# Designing a minibinder against a Burkholderiales antitoxin-like protein

The target is an antitoxin Xre/MbcA/ParS-like toxin-binding domain-containing protein from Burkholderiales, possibly a single domain of it. The site spans helices, their adjoining loops and the C-terminal tail.

Target sequence: MESQLFEASFQTVSFSSYLRSVYKSTLFERVGLIRAGVPCGYFYDTAQAMGVSLADLARSLGVPLSLVYSIKSKGSPSQKKSLSNQIIGVQLLIGQVQNLVEECGDPVGFDAAKWLGDWAFSANDALGGLRPADYFDTVVGQGVVADLLAAIRHGNYQ

Starting binder, 65 residues: MSRAEQRKKVRKIAKRYEKKYEKKLKENPEFRQKFRTIIGLFLQGGPSGPPDEKTLERMLEKLGQ

Predicted structure:
């Protein structure tokens, strides 16, 4: 943990502010976030915000839970970058939901992270009964999930 | 509550607001898109997840303002 992490501890960055920066980011900024690494506690904060267990979130991402536990106590910069890549994809999906809600007006009372956790970890007819979370472990799979979310704008409801 | 029960309740609310906003839904594509998105978010939600019926009603009321 070098001086950059020490400086970050002087500037309080809330998890909410962090998530907003992620879902408003450009592709170039996202590469920067992945390369720099995110605070390892944000993995825990993401699971908590989604209302899913840390074990379930790690499993969906293809990340060993033992690695998540060890990263807090002895994680290298390289391991933190690897975990950052895995979790930022889910954070972007939360942001996609938040953006959909904000496009419709007043987001008060709508918890985008909790909505995504409930939705993604439930069986989905569009996926033949699989869960959207079953696709979190690959970049292409996360793209499939993003497409399902985007389709809500064009939803046919009866 | 099951997903099927939740979806039934959301559909009842959607029908009520479709009647309330019938003219806007016919005449305003942007309003129609936003209305559909709100309903879609609540229909796609799981049984223990998304905001309750009161939140849905509030969002639909604010949309019509």
């Amino acid at each position: 943990m070098e001086s950059q992490l020490f400086e970050a501890s002087f500037q309080t960055v809330s998890f909410s502010s962090y998530l907003r920066s992620v879902y408003k980011s450009t592709l170039f900024e996202r590469v920067g976030l992945i390369r720099a690494g995110v605070p390892c506690g944000y993995f825990y904060d993401t699971a908590q915000a989604m209302g899913v267990s840390l074990a379930d979130l790690a499993r969906s991402l293809g990340v060993p839970l033992s690695l998540v536990y060890s990263i807090k106590s002895k994680g290298s910069p390289s391991q933190k970058k690897s975990l950052s890549n895995q979790i930022i994809g889910v954070q972007l999906l939360i942001g996609q939901v938040q953006n959909l809600v904000e496009e419709c007006g007043d987001p008060v009372g709508f918890d985008a992270a909790k909505w995504l956790g409930d939705w993604a970890f439930s069986a989905n007819d569009a996926l033949g009964g699989l869960r959207p979370a079953d696709y979190f472990d690959t970049v292409v799979g996360q793209g499939v999930v993003a497409d399902l979310l985007a389709a809500i704008r064009h939803g046919n409801y009866q | 509550m099951s997903r099927a029960e939740q979806r039934k309740k959301v559909r009842k609310i959607a029908k009520r607001y479709e009647k309330k906003y019938e003219k806007k839904l016919k005449e305003n594509p942007e309003f129609r898109q936003k209305f559909r998105t709100i309903i879609g978010l609540f229909l796609q939600g799981g049984p223990s997840g998304p905001p309750d019926e009161k939140t849905l009603e509030r969002m639909l009321e604010k949309l019509g303002q």

Every structure and binding outcome here is a computational prediction, not a measurement. Each candidate is compared with the template, the best design so far. Residues mentioned with numbers up to 65 are the binder's; higher numbers are the target's.

## 1. Leu41

Problem: Leu41, in helix 2, nestles against the target's Leu100, Phe110, Trp115 and Ile152, its backbone hydrogen-bonding to Trp115. What does lysine in place of Leu41 do?

Solution: Predicted binding is greatly reduced, and no reliable binding arrangement emerges. This hydrophobic pocket probably cannot accommodate a buried charge.

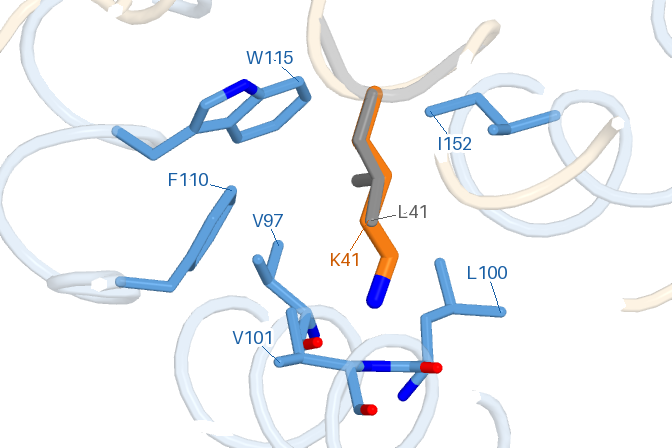
Lysine (orange) in place of Leu41 (gray), overlaid on the template's pose, with target residues including Phe110 and Trp115 (blue). Here and below, any dashes link polar atoms that lie close in one sampled model; some don't hold up in repeat predictions, and the text doesn't count them.

## 2. Ile39

Problem: Ile39, in helix 2, rests on the target's Tyr157. How does valine in place of Ile39 fare?

Solution: Predicted binding is essentially unchanged, so the template stays. Valine still reaches Tyr157, suggesting that isoleucine's extra carbon is dispensable.

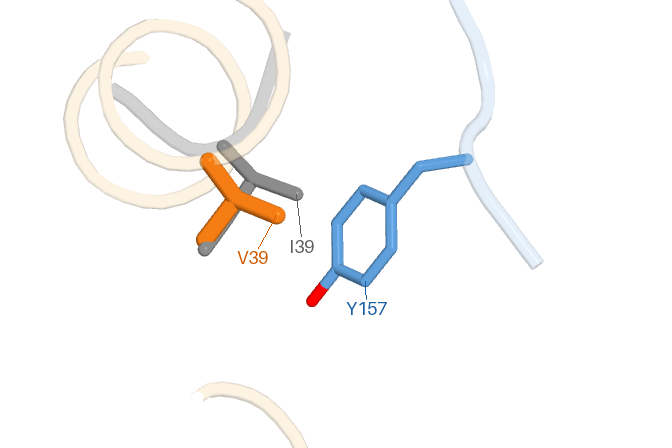
Valine in place of Ile39, beside target Tyr157.

## 3. Arg36 and Phe42

Problem: In helix 2, Arg36 contacts the target's Tyr157, and Phe42 its Phe110. What follows from glutamine in place of both?

Solution: The pair sharply reduces predicted binding. Both glutamines only graze the target, and Gly46 loses its backbone hydrogen bond to Asp118. Lost aromatic packing may contribute, but neither change is tested alone.

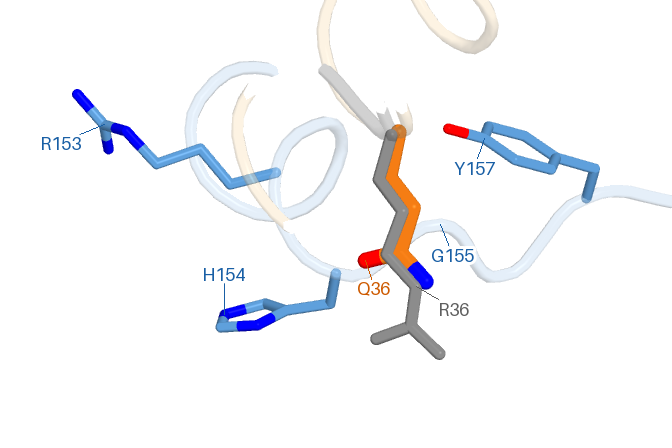
Glutamine in place of Arg36, near target Arg153 and Tyr157.

## 4. Lys34

Problem: Lys34, in helix 2, lies against the target's Glu103 and Cys104. What about arginine in place of Lys34?

Solution: With predicted binding about unchanged, the template stands. Arginine hydrogen-bonds to Glu103's backbone and keeps the Cys104 contact, so either long, positive side chain seems adequate.

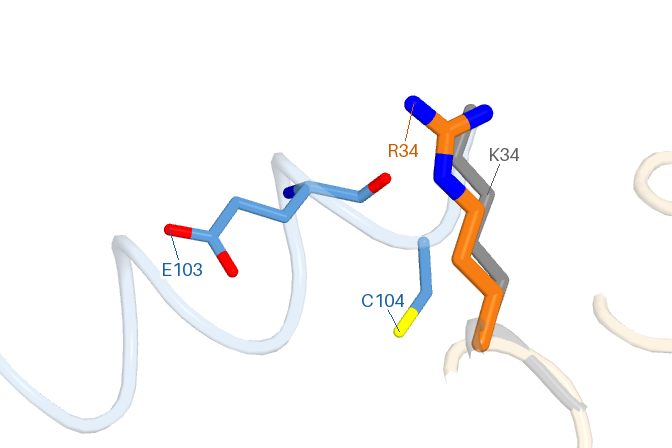
Arginine in place of Lys34, with target Glu103 and Cys104.

## 5. Pro51

Problem: Pro51, in the loop before helix 3, touches the target's Phe110. What happens with lysine in place of Pro51?

Solution: Predicted binding is strongly reduced. Lysine finds no stable partner, the binder shifts, and Leu41 loses its Phe110 contact and Trp115 hydrogen bond. Proline's rigid ring may help seat the interface.

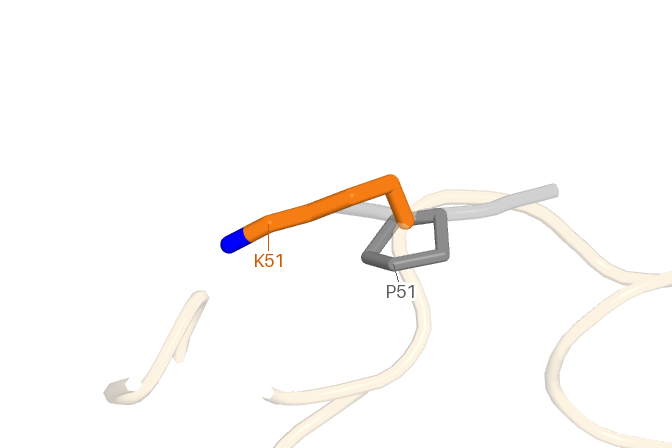
Lysine in place of Pro51, with the old binder overlaid on the new pose.

## 6. Arg36 and Gln44

Problem: Arg36 contacts the target's Tyr157, while Gln44, ending helix 2, touches Trp115 and Ile152 and hydrogen-bonds to Trp119. What do glutamate in place of Arg36 and proline in place of Gln44 do?

Solution: Together they greatly reduce predicted binding. Glutamate only brushes Arg153 and Tyr157, and proline meets Trp119 without the hydrogen bond. Charge reversal, helix distortion or both could be responsible.

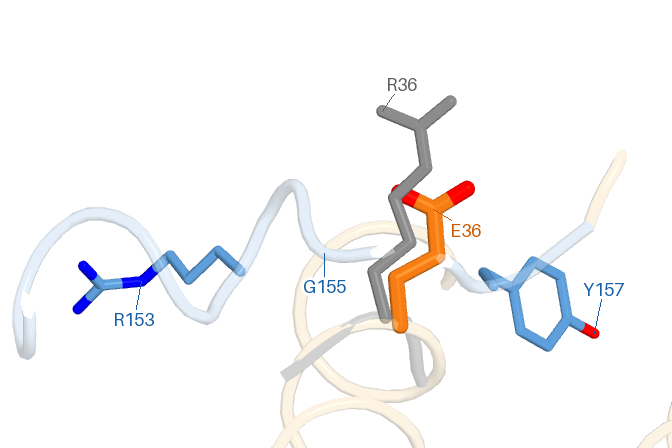
Glutamate in place of Arg36, near target Arg153 and Tyr157.

## 7. Thr55

Problem: Thr55, in helix 3, sits against the target's Gly109. How does leucine in place of Thr55 fare?

Solution: Predicted binding is improved, and this candidate becomes the template. Leucine reaches both Gly109 and Phe110. The added hydrophobic contact likely outweighs the loss of Gly46's hydrogen bond to Asp118.

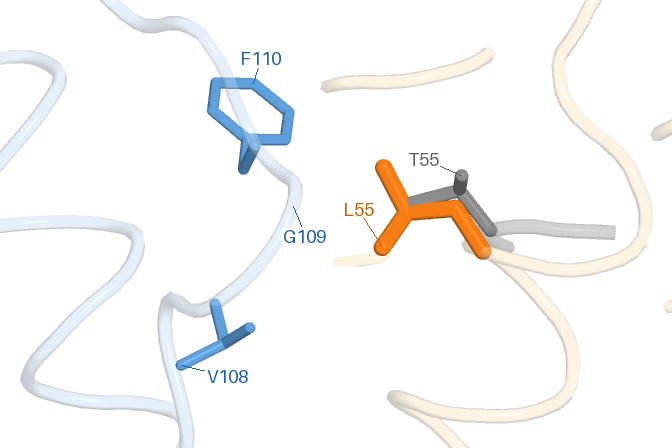
Leucine in place of Thr55, with target Gly109 and Phe110.

## 8. Gly46

Problem: Gly46, in the loop, now only skims the target's Asp118, Trp119 and Ser122. What comes of proline in place of Gly46?

Solution: Predicted binding is reduced, although proline settles against Asp118 and Trp119. The loop may need glycine's flexibility or its backbone NH, which proline lacks.

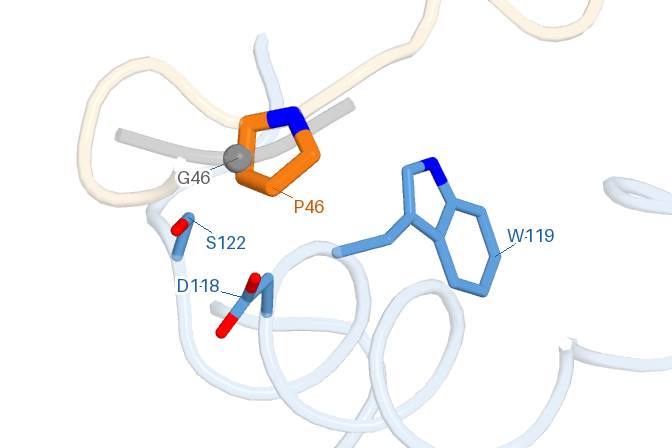
Proline in place of Gly46, with target Asp118, Trp119 and Ser122.

## 9. Arg11 and Leu55

Problem: Arg11, in helix 1, grazes the target's Gln158, while Leu55 covers Gly109 and Phe110. What about lysine in place of Arg11 with asparagine in place of Leu55?

Solution: The combination reduces predicted binding. Lysine makes only marginal contact; asparagine hydrogen-bonds to Gly109's backbone but leaves Phe110. That loss is a plausible cause, though the changes are not separated.

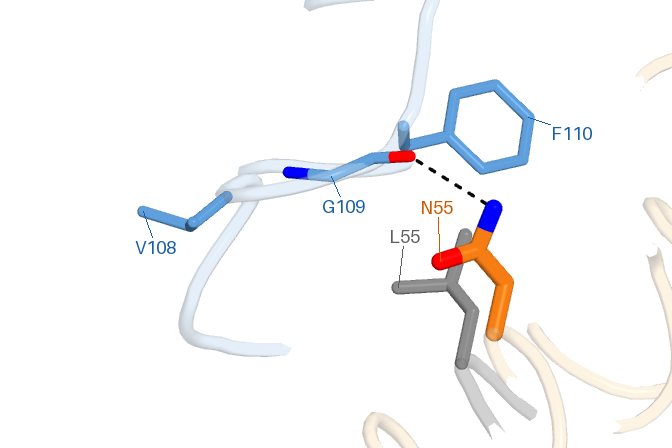
Asparagine in place of Leu55, with target Gly109 and Phe110.

## 10. Leu43

Problem: Leu43, in helix 2, leans on the target's Tyr157. What does methionine in place of Leu43 do?

Solution: It leaves predicted binding roughly unchanged and is not kept. Methionine also meets Tyr157, apparently offering similar nonpolar surface.

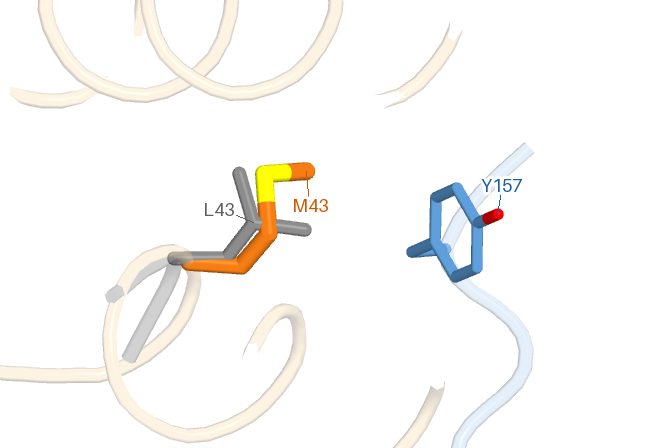
Methionine in place of Leu43, beside target Tyr157.

## 11. Arg36

Problem: In this template, Arg36 lightly touches the target's Ile152, Arg153 and Tyr157. How does lysine in place of Arg36 fare?

Solution: Predicted binding is about unchanged, and arginine stays. Lysine hydrogen-bonds to Asn156 and lies against Tyr157, perhaps standing in through its similar reach and charge.

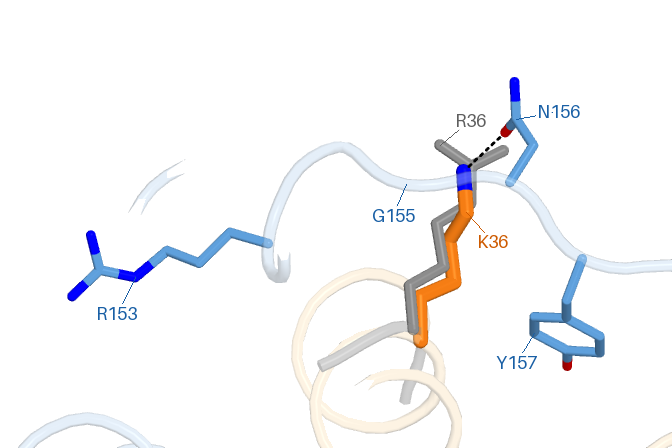
Lysine in place of Arg36, with target Asn156 and Tyr157.

## 12. Leu55

Problem: Leu55 contacts the target's Gly109 and Phe110. What follows from tyrosine in place of Leu55?

Solution: Predicted binding is reduced. Tyrosine touches Val108, Gly109 and Phe110 and hydrogen-bonds to that loop's backbone, but Phe42 loses its Phe110 contact. The larger ring may disturb neighbouring packing.

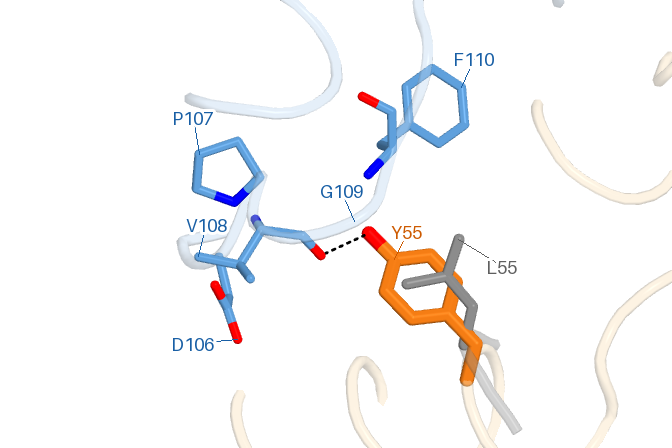
Tyrosine in place of Leu55, with target Val108, Gly109 and Phe110.

## 13. Gly40 and Leu63

Problem: Gly40, in helix 2, scarcely reaches the target's Ile152, and Leu63, in helix 3, grazes Cys104. What do threonine in place of Gly40 and alanine in place of Leu63 do?

Solution: They improve predicted binding, and both enter the template. Threonine meets Ile152 and Gly155, Phe35 and Arg36 settle onto Tyr157, and Gln44 leaves Trp115. Alanine still only grazes Cys104. Threonine may fill a gap, but its effect is not isolated.

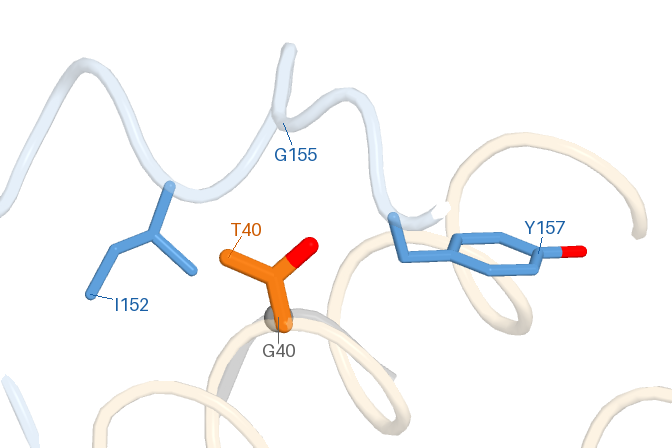
Threonine in place of Gly40, with target Ile152, Gly155 and Tyr157.

## 14. Asp52

Problem: Asp52, in the loop, has no lasting target contact. What happens with alanine in place of Asp52?

Solution: Predicted binding is essentially unchanged, so aspartate remains. Alanine finds no partner either, which probably explains the indifference.

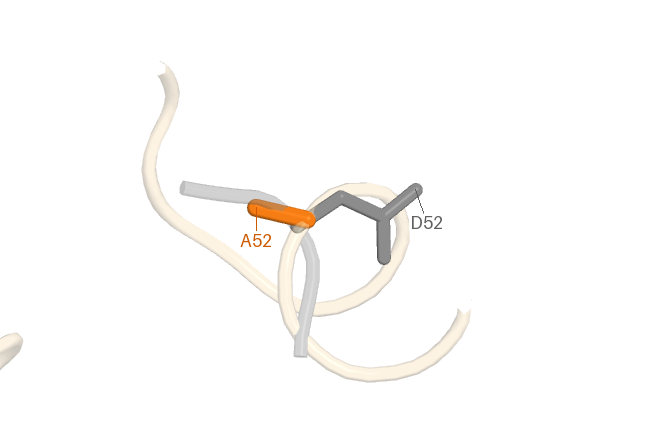
Alanine in place of Asp52, with no target residue near enough to draw.

## 15. Gly45

Problem: Gly45, just past helix 2, brushes the target's Trp115. What comes of lysine in place of Gly45?

Solution: Predicted binding is improved, making this the template. Lysine forms a salt bridge with Asp118, which also gains hydrogen bonds from the Gly46 and Ser48 backbones. The charge pairing likely anchors the loop.

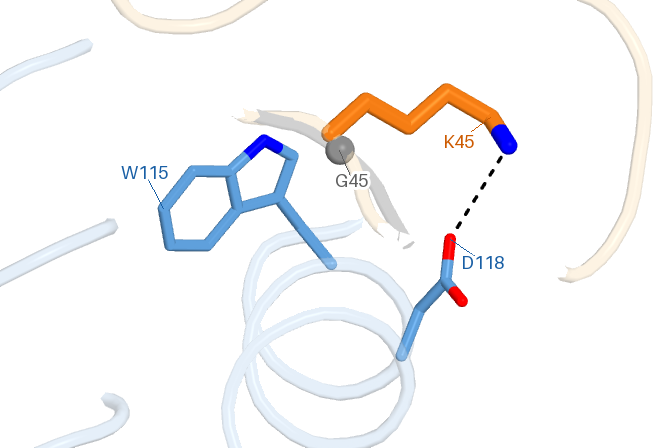
Lysine in place of Gly45, with target Trp115 and Asp118.

## 16. Ser48

Problem: Ser48, in the loop, hydrogen-bonds to the target's Asp118 through both side chain and backbone. What does isoleucine in place of Ser48 do?

Solution: Predicted binding is greatly reduced. Isoleucine touches Asp118 without either bond, Gly46's bond disappears, and Arg36 and Leu43 leave Tyr157. Trading a small hydroxyl for nonpolar bulk probably dismantles the network around Asp118.

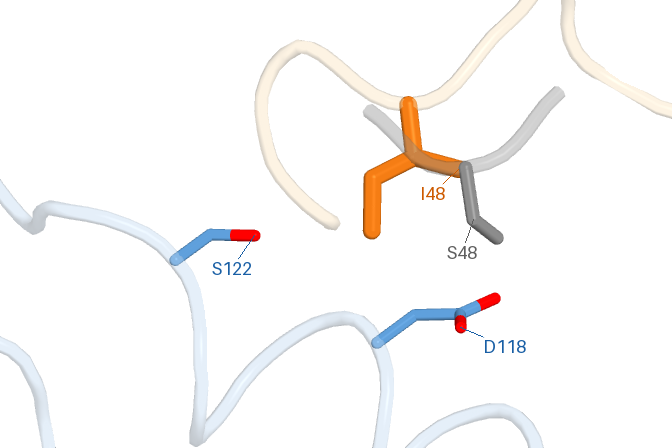
Isoleucine in place of Ser48, with target Asp118 and Ser122.

## What the predictions favor

The best design is candidate 15: MSRAEQRKKVRKIAKRYEKKYEKKLKENPEFRQKFRTIITLFLQKGPSGPPDEKLLERMLEKAGQ

It carries Thr40, Lys45, Leu55 and Ala63. Its predicted binding is greatly improved over the start, and its interface is modelled with confidence.

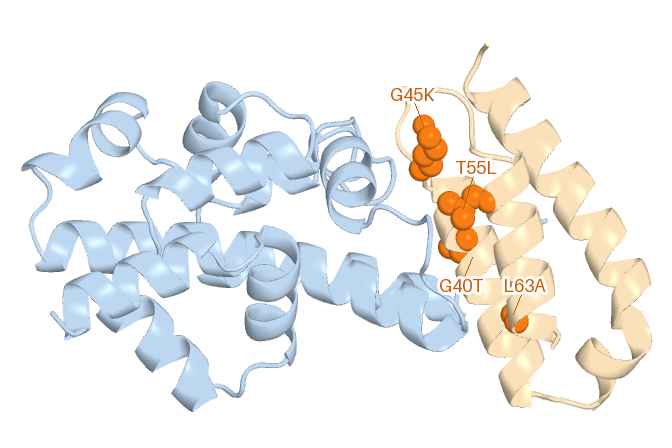
The final complex, with the target pale blue, the binder pale orange and the changed side chains as orange spheres.

The predictions favor a hydrophobic centre: binder Leu41 against the target's Trp115 and Ile152, and Phe42, Leu55 and Met59 around its Phe110. Position 55 appears to suit a medium-sized nonpolar side chain, while Thr40, beside Ile152, is favored together with Ala63.

The target's Asp118 calls for polar partners: a positive charge at binder position 45, glycine at 46 and serine at 48. Around its Tyr157, conservative changes at binder positions 36, 39 and 43 are tolerated.

The predictions argue against lysine at 41 or 51, proline at 46, isoleucine at 48 and tyrosine at 55. Glutamines at 36 and 42, Glu36 with Pro44, and Lys11 with Asn55 are disfavored as pairs. New contacts appear most useful when they preserve both the hydrophobic centre and the loop's shape.